# Substitutions in an antibody Fv against a PIN family toxin

An alanine at the end of a helix stood out at this site, its small side chain ringed by the antibody's second heavy-chain loop. It belonged to the target, the PIN family toxin of a toxin-antitoxin system from Prosthecomicrobium hirschii. All structures and effects on binding came from computational prediction, and none was measured.

Target: MIDPFLIDECLYPGLVGVANARGHHATHVVHRGLQGRRDEHLMPFILQGNFIFVTSNTRDFLRLYAREAIHPGLILFLPGNLDRDLQAEFFAIALDTVEAMDDLINKVVEVRSDRSVTIRTLSKG

Starting Fv: VH: QVQLQQSGAELVKPGASVKLSCTPSGFPSTSRLLQWVKQRPEQGLEWIGRILIRNGITKYDPKFQGKATITADTSSNTAYLQLSSLTSEDTAVYYCASPTPGVGYSSGLHYWGQGTTVTVSS VL: DIEMTQSPSSLGVSVGEKVTMSCKSSQNLLNKYNKKNLLAWYQQKPGQSPKLLIYWASTRESGVPDRFTGTGSGTDFTLTISSVKAEDLAVYYCQQSYSKILTFGAGTKLELK

Numbering ran sequentially along each chain. Binder residues are marked VH or VL, and unmarked residues are the target's.

Initially, VH Arg50, VH Leu52 and VH Ile57 surrounded that alanine, Ala100, while VH Lys59 formed a salt bridge with Asp102. CDR-L1 lay along the target loop from Gly23 to His25.

## Round 1: tyrosine in place of VH Lys59, glutamine in place of VL Tyr33

With these substitutions in place, predicted binding fell. VL Gln33 kept the old loop packing, reached Asn20 and hydrogen-bonded to His25, but VH Tyr59 only grazed Asp102. Losing the salt bridge may have outweighed the new contacts.

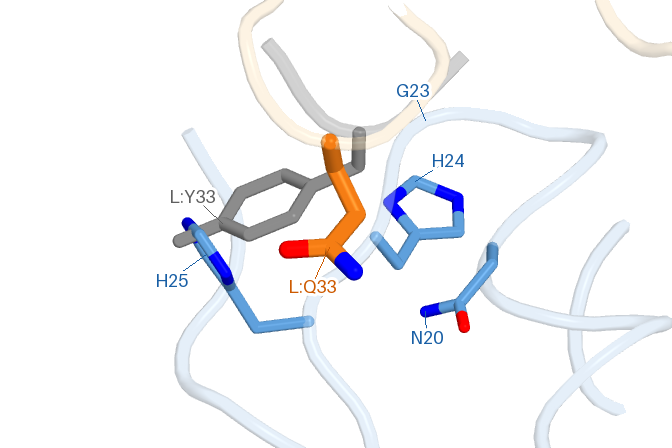
Glutamine in place of VL Tyr33 near Gly23, His24 and His25, with the old side chain gray, the new one orange and target residues blue. These views use one predicted model apiece and draw its polar contacts as dashes; only those that persist from model to model count as bonds in the text.

## Round 2: lysine in place of VH Gly102, threonine in place of VL Asn34

With this pair, the binder's modelled hold was about unchanged. VL Thr34 lay against His24 and His25, whereas the asparagine had met Ala21 and Gly23. VH Lys102 remained peripheral. New packing on Met1, Ala100 and Asp102 perhaps offset lost hydrogen bonds to Thr97 and Gly23. Neither substitution was kept.

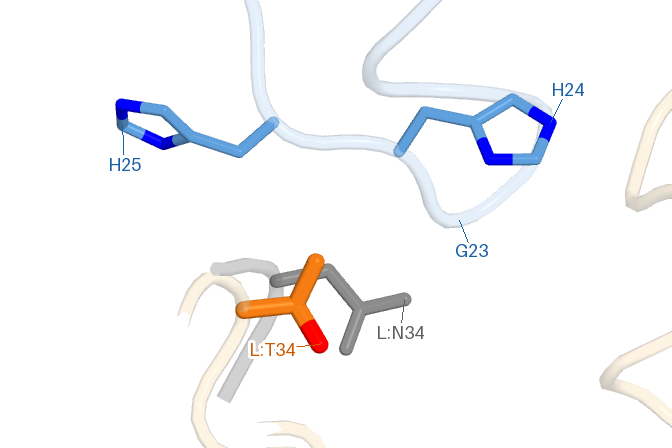
Threonine in place of VL Asn34 near His24 and His25, with the old binder laid onto the new pose.

## Round 3: valine in place of VH Thr30, lysine in place of VH Gly102

As I read it, this pair was a loss for predicted binding. The two positions gave up faint contacts with Asp96 and Arg22 respectively, and VL Asn34 left Ala21. These small changes offered no clear explanation.

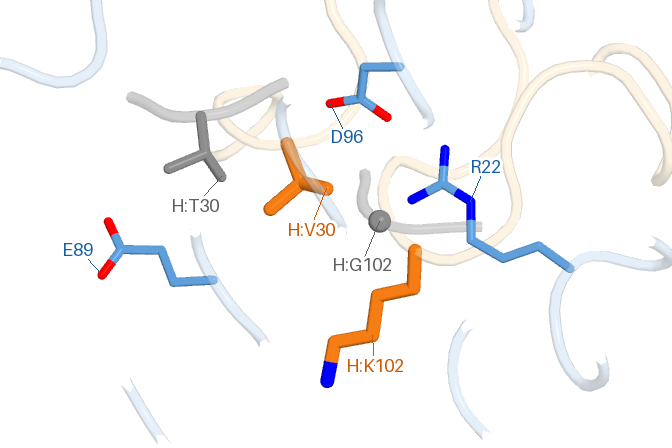
Valine in place of VH Thr30 and lysine in place of VH Gly102, with Arg22, Glu89 and Asp96.

## Round 4: phenylalanine in place of VH Arg50, tryptophan in place of VL Lys100

With both aromatics in place, predicted binding fell sharply, leaving no reliable pose. The arginine had rested on Ala100, and the lysine had hydrogen-bonded to the Met101 backbone. Flexible, positive side chains plausibly suited this acidic stretch better than bulky rings.

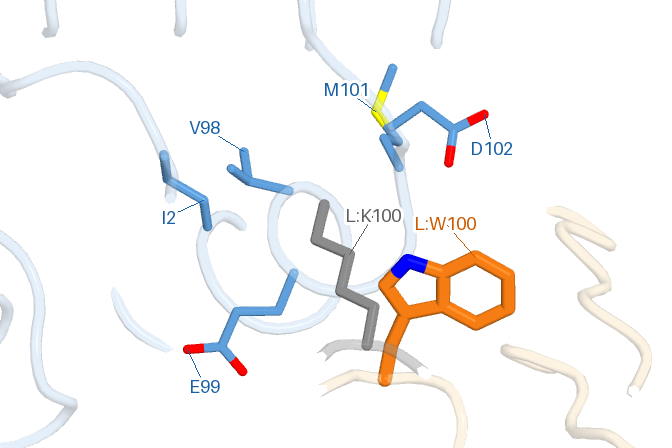
Tryptophan in place of VL Lys100, with Glu99, Met101 and Asp102.

## Round 5: glutamate in place of VH Arg50, isoleucine in place of VH Leu52, phenylalanine in place of VL Tyr98

With these changes, the computed hold loosened greatly, and the binder's placement became uncertain. Both original VH residues had pressed against Ala100, while VL Tyr98 had brushed Met1. A negative charge near Glu99 was a likely culprit, though not isolated.

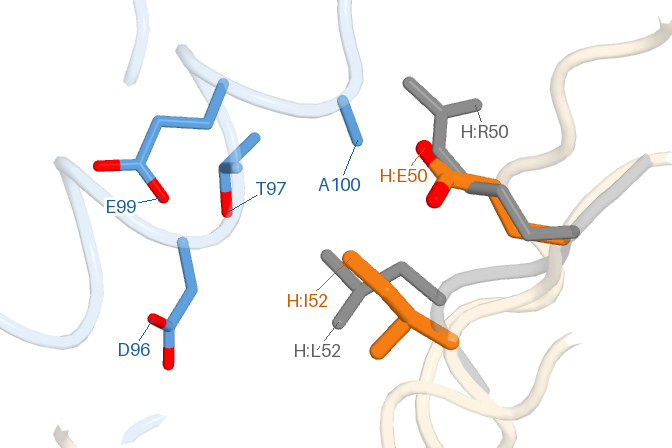
Isoleucine in place of VH Leu52 and glutamate in place of VH Arg50, laid onto the earlier pose near Glu99 and Ala100.

## Round 6: leucine in place of VH Ile57, proline in place of VH Thr58, glutamate in place of VL Tyr33

To my eye, this set was a large loss for predicted binding. VH Leu57 traded Met101 for Ile119, VH Pro58 lost a faint contact with Ala100, and VL Glu33 added a hydrogen bond to His25. The contacts hardly explained the drop, although proline might have strained CDR-H2.

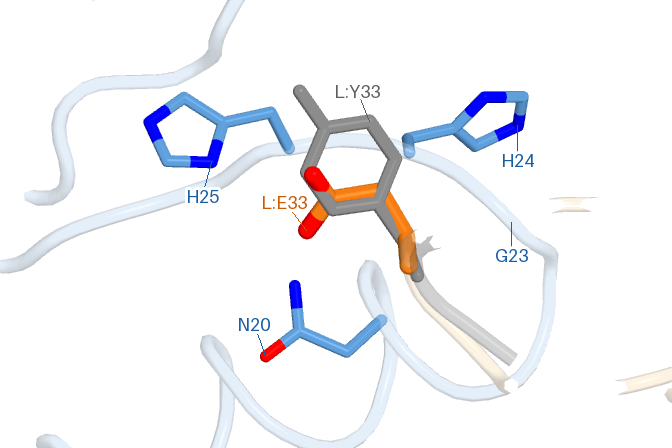
Glutamate in place of VL Tyr33, with Gly23, His24 and His25.

## Round 7: alanine in place of VH Tyr105, threonine in place of VL Asn34

With these two in place, predicted binding rose, and the variant became the running best. VH Ala105 largely gave up the tyrosine's packing on Glu99, whose backbone now accepted a hydrogen bond from VH Arg50. VL Thr34 again met His24 and His25, and VL Asn31 moved from Gly23 to Met1. Since the threonine had brought no net gain in round 2, removing the bulky ring may have helped, but neither substitution was tested alone.

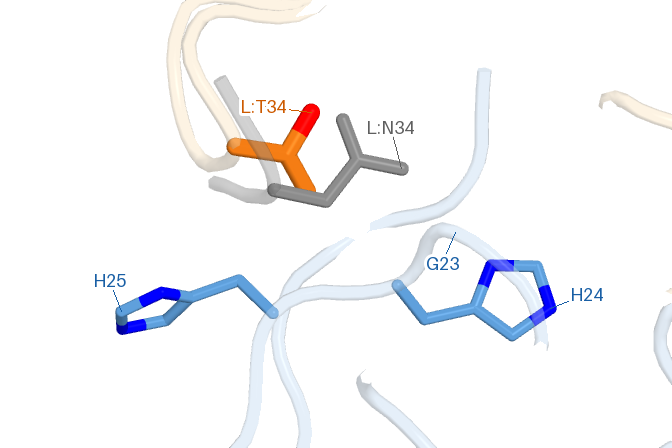
Threonine in place of VL Asn34 near His24 and His25, with the old binder superposed on the new pose.

## Round 8: threonine in place of VH Ser31, proline in place of VL Tyr33, arginine in place of VL Tyr98

With this trio, the modelled hold loosened drastically, and no trustworthy pose emerged. In the running best, VL Tyr33 had covered Met1, Pro4 and His25, and VL Tyr98 had held Met1 through packing and a backbone hydrogen bond. Losing those rings probably mattered more than changing VH Ser31, which only skimmed Asp96.

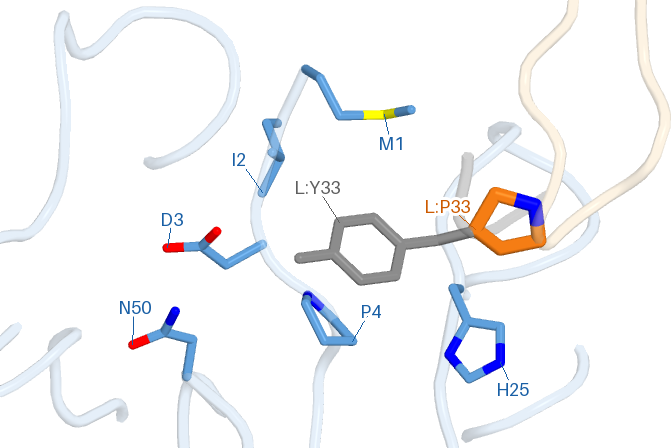
Proline in place of VL Tyr33, with Met1, Pro4 and His25.

## Round 9: serine in place of VH Leu52, tyrosine in place of VH Val103

I read this pair as a large loss for computed binding. The leucine had fitted against Asp96, Thr97 and Ala100, which the small, polar serine scarcely reached. VH Tyr103, like the valine, stayed marginal to Ala21 and Arg22, so lost helix packing seemed the likelier cause.

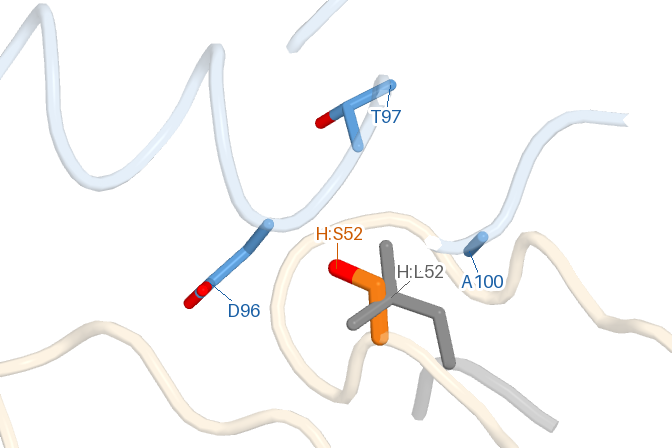
Serine in place of VH Leu52, with Asp96, Thr97 and Ala100.

## Round 10: phenylalanine in place of VH Val103, isoleucine in place of VL Asn31

With both in place, predicted binding fell steeply. The asparagine had lain against Met1, and the valine had brushed Ala21 and Arg22. Either replacement might have crowded the interface, but the pose was too uncertain to tell.

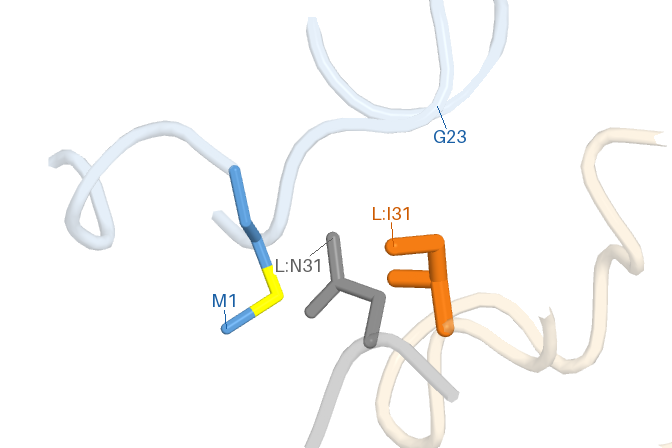
Isoleucine in place of VL Asn31, with Met1 and Gly23.

## Round 11: lysine in place of VH Arg54, phenylalanine in place of VL Tyr33

With these substitutions, the expected hold loosened greatly, and the binder had no dependable placement. The arginine had leaned on Ile93 and hydrogen-bonded to the Arg115 backbone, while the tyrosine had covered Met1, Pro4 and His25. Both swaps were conservative, suggesting that the guanidinium group, the hydroxyl or both mattered.

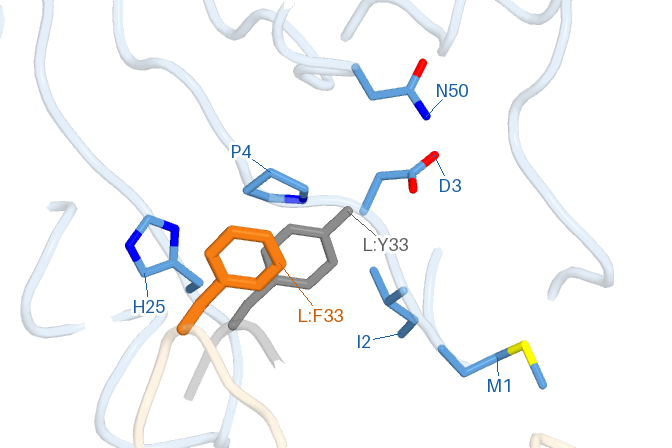
Phenylalanine in place of VL Tyr33, with Met1, Pro4 and His25.

## Round 12: glutamate in place of VH Pro101, leucine in place of VH Ser106

As I saw it, this pair was a non-event for predicted binding, and it was not kept. VH Leu106 reached Ile2, where the serine had only skimmed Arg22 and Gly23. VH Glu101, like the proline, made no lasting contact. VH Ala105 engaged Glu99, but VH Arg50 and VL Lys100 lost hydrogen bonds to the target backbone, perhaps cancelling the gains.

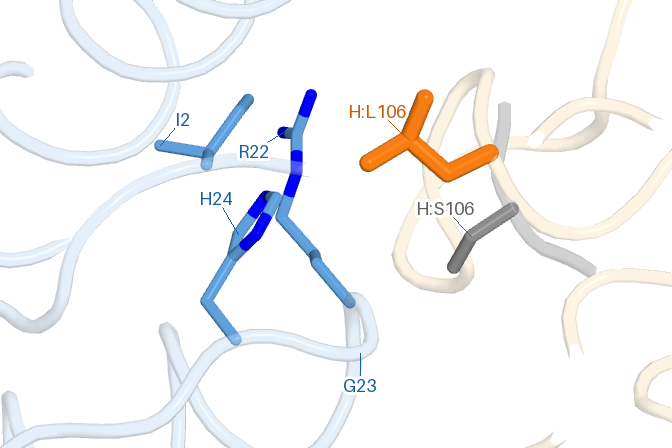
Leucine in place of VH Ser106, with Ile2, Arg22 and Gly23.

## Round 13: leucine in place of VH Ile57, serine in place of VL Lys32, asparagine in place of VL Lys36

With all three in place, predicted binding fell. VH Leu57 kept Ala100 and added Ile119, while the VL positions made little or no contact before or after. The contacts left this unexplained, though reduced positive charge might have weakened attraction to the acidic site.

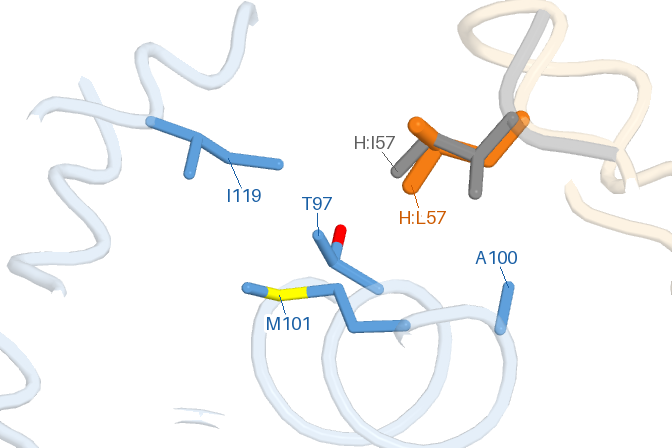
Leucine in place of VH Ile57, with Ala100, Met101 and Ile119.

## Round 14: serine in place of VH Pro99, leucine in place of VH Val103, phenylalanine in place of VH Ser106

With these CDR-H3 substitutions, the modelled hold tightened, and all three entered the running best. VH Phe106 spanned Ile2, His24 and Glu99, beyond the old serine's reach. VH Ser99 made no stable contact and VH Leu103 stayed peripheral, like their predecessors. VH Ala105 engaged Glu99 as in round 12, which had brought no gain. The ring's broader packing was therefore a plausible difference, although its companions could have reshaped the loop.

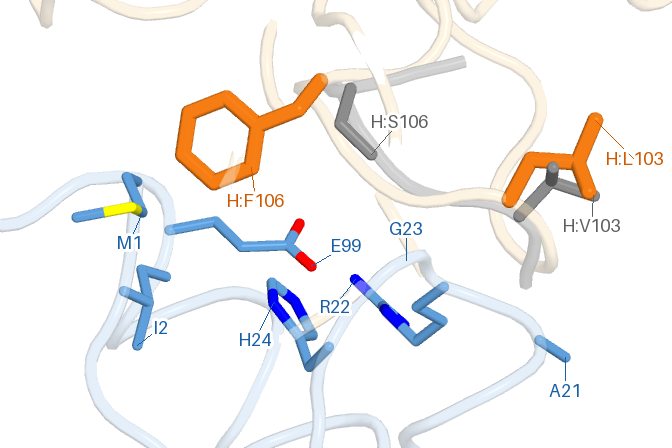
Phenylalanine in place of VH Ser106 and leucine in place of VH Val103, with Ile2, Arg22, His24 and Glu99.

## Round 15: lysine in place of VH Thr58, isoleucine in place of VL Lys32

In my reading, this pair made little difference to predicted binding, and it was set aside. VH position 58 stayed off the target. VL Ile32 lost most of the lysine's contact with Met1, possibly balanced by new packing from VL Leu38 and VH Ile57.

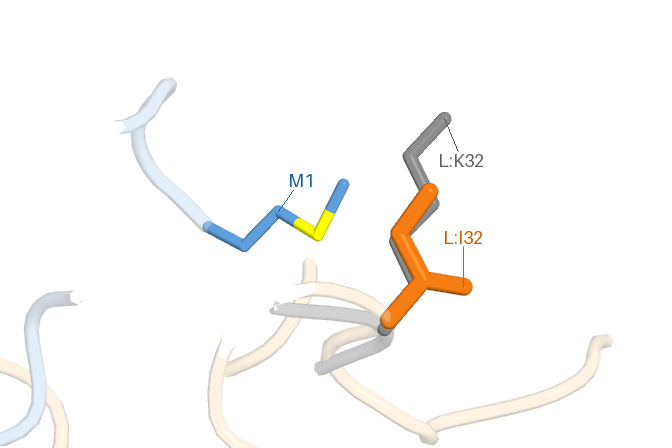
Isoleucine in place of VL Lys32, with Met1.

## Round 16: tyrosine in place of VH Arg50, isoleucine in place of VH Gly104, threonine in place of VL Lys32

With this set in place, predicted binding fell sharply, and the pose shifted. VH Tyr50 preserved the hydrogen bond to the Ala100 backbone, but VL Thr32 left Met1. VH Ile104 only grazed Glu99, while VH Ala105 lost Glu99 and VH Phe106 lost Ile2. Replacing the flexible glycine may have distorted CDR-H3.

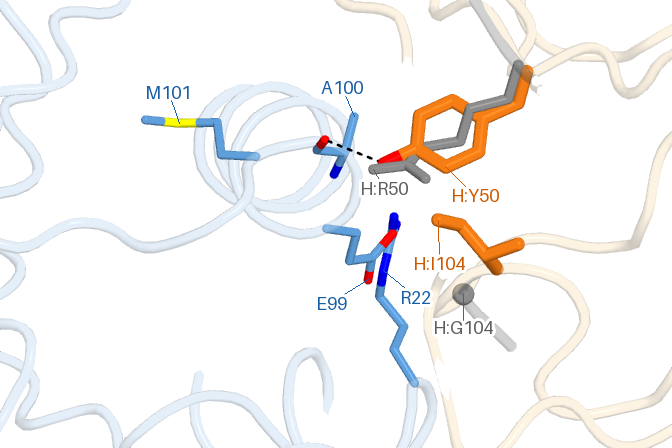
Tyrosine in place of VH Arg50 and isoleucine in place of VH Gly104, with Arg22, Glu99 and Ala100.

## What this target wanted from a binder

The round 14 design was the overall best, with far better predicted binding than the start and a confidently modelled interface. It carried VH Ser99, VH Leu103, VH Ala105, VH Phe106 and VL Thr34.

Final Fv: VH: QVQLQQSGAELVKPGASVKLSCTPSGFPSTSRLLQWVKQRPEQGLEWIGRILIRNGITKYDPKFQGKATITADTSSNTAYLQLSSLTSEDTAVYYCASSTPGLGAFSGLHYWGQGTTVTVSS VL: DIEMTQSPSSLGVSVGEKVTMSCKSSQNLLNKYTKKNLLAWYQQKPGQSPKLLIYWASTRESGVPDRFTGTGSGTDFTLTISSVKAEDLAVYYCQQSYSKILTFGAGTKLELK

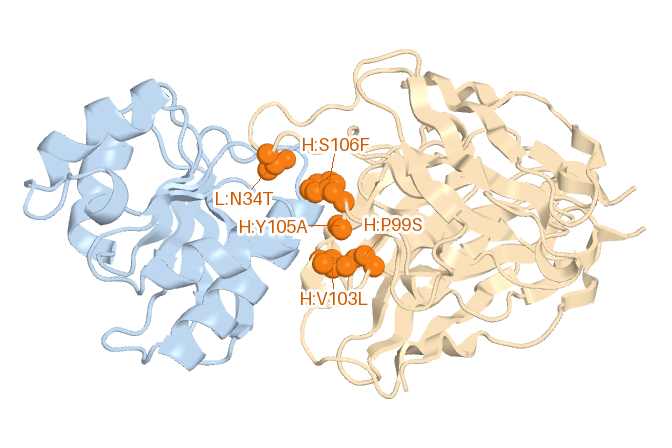
The final complex, with the target pale blue, the binder pale orange and side chains differing from the start as orange spheres.

The predictions favored hydrophobic packing around Ala100 from VH Leu52 and VH Ile57, bordered by long, positive side chains: VH Lys59 paired with Asp102, while VH Arg50, VH Arg54 and VL Lys100 hydrogen-bonded to the target backbone. In CDR-H3 they favored flexible VH Gly104, small VH Ala105 against Glu99, and aromatic VH Phe106 across Ile2 and His24. On the light chain, they favored VL Asn31 and the rings of VL Tyr33 and VL Tyr98 around Met1, with compact VL Thr34 beside the histidines.

They disfavored variants that removed those basic residues, shrank VH Leu52 or replaced VL Tyr33, even when new hydrogen bonds appeared. Because substitutions always came in groups, each preference for a single position remained an inference.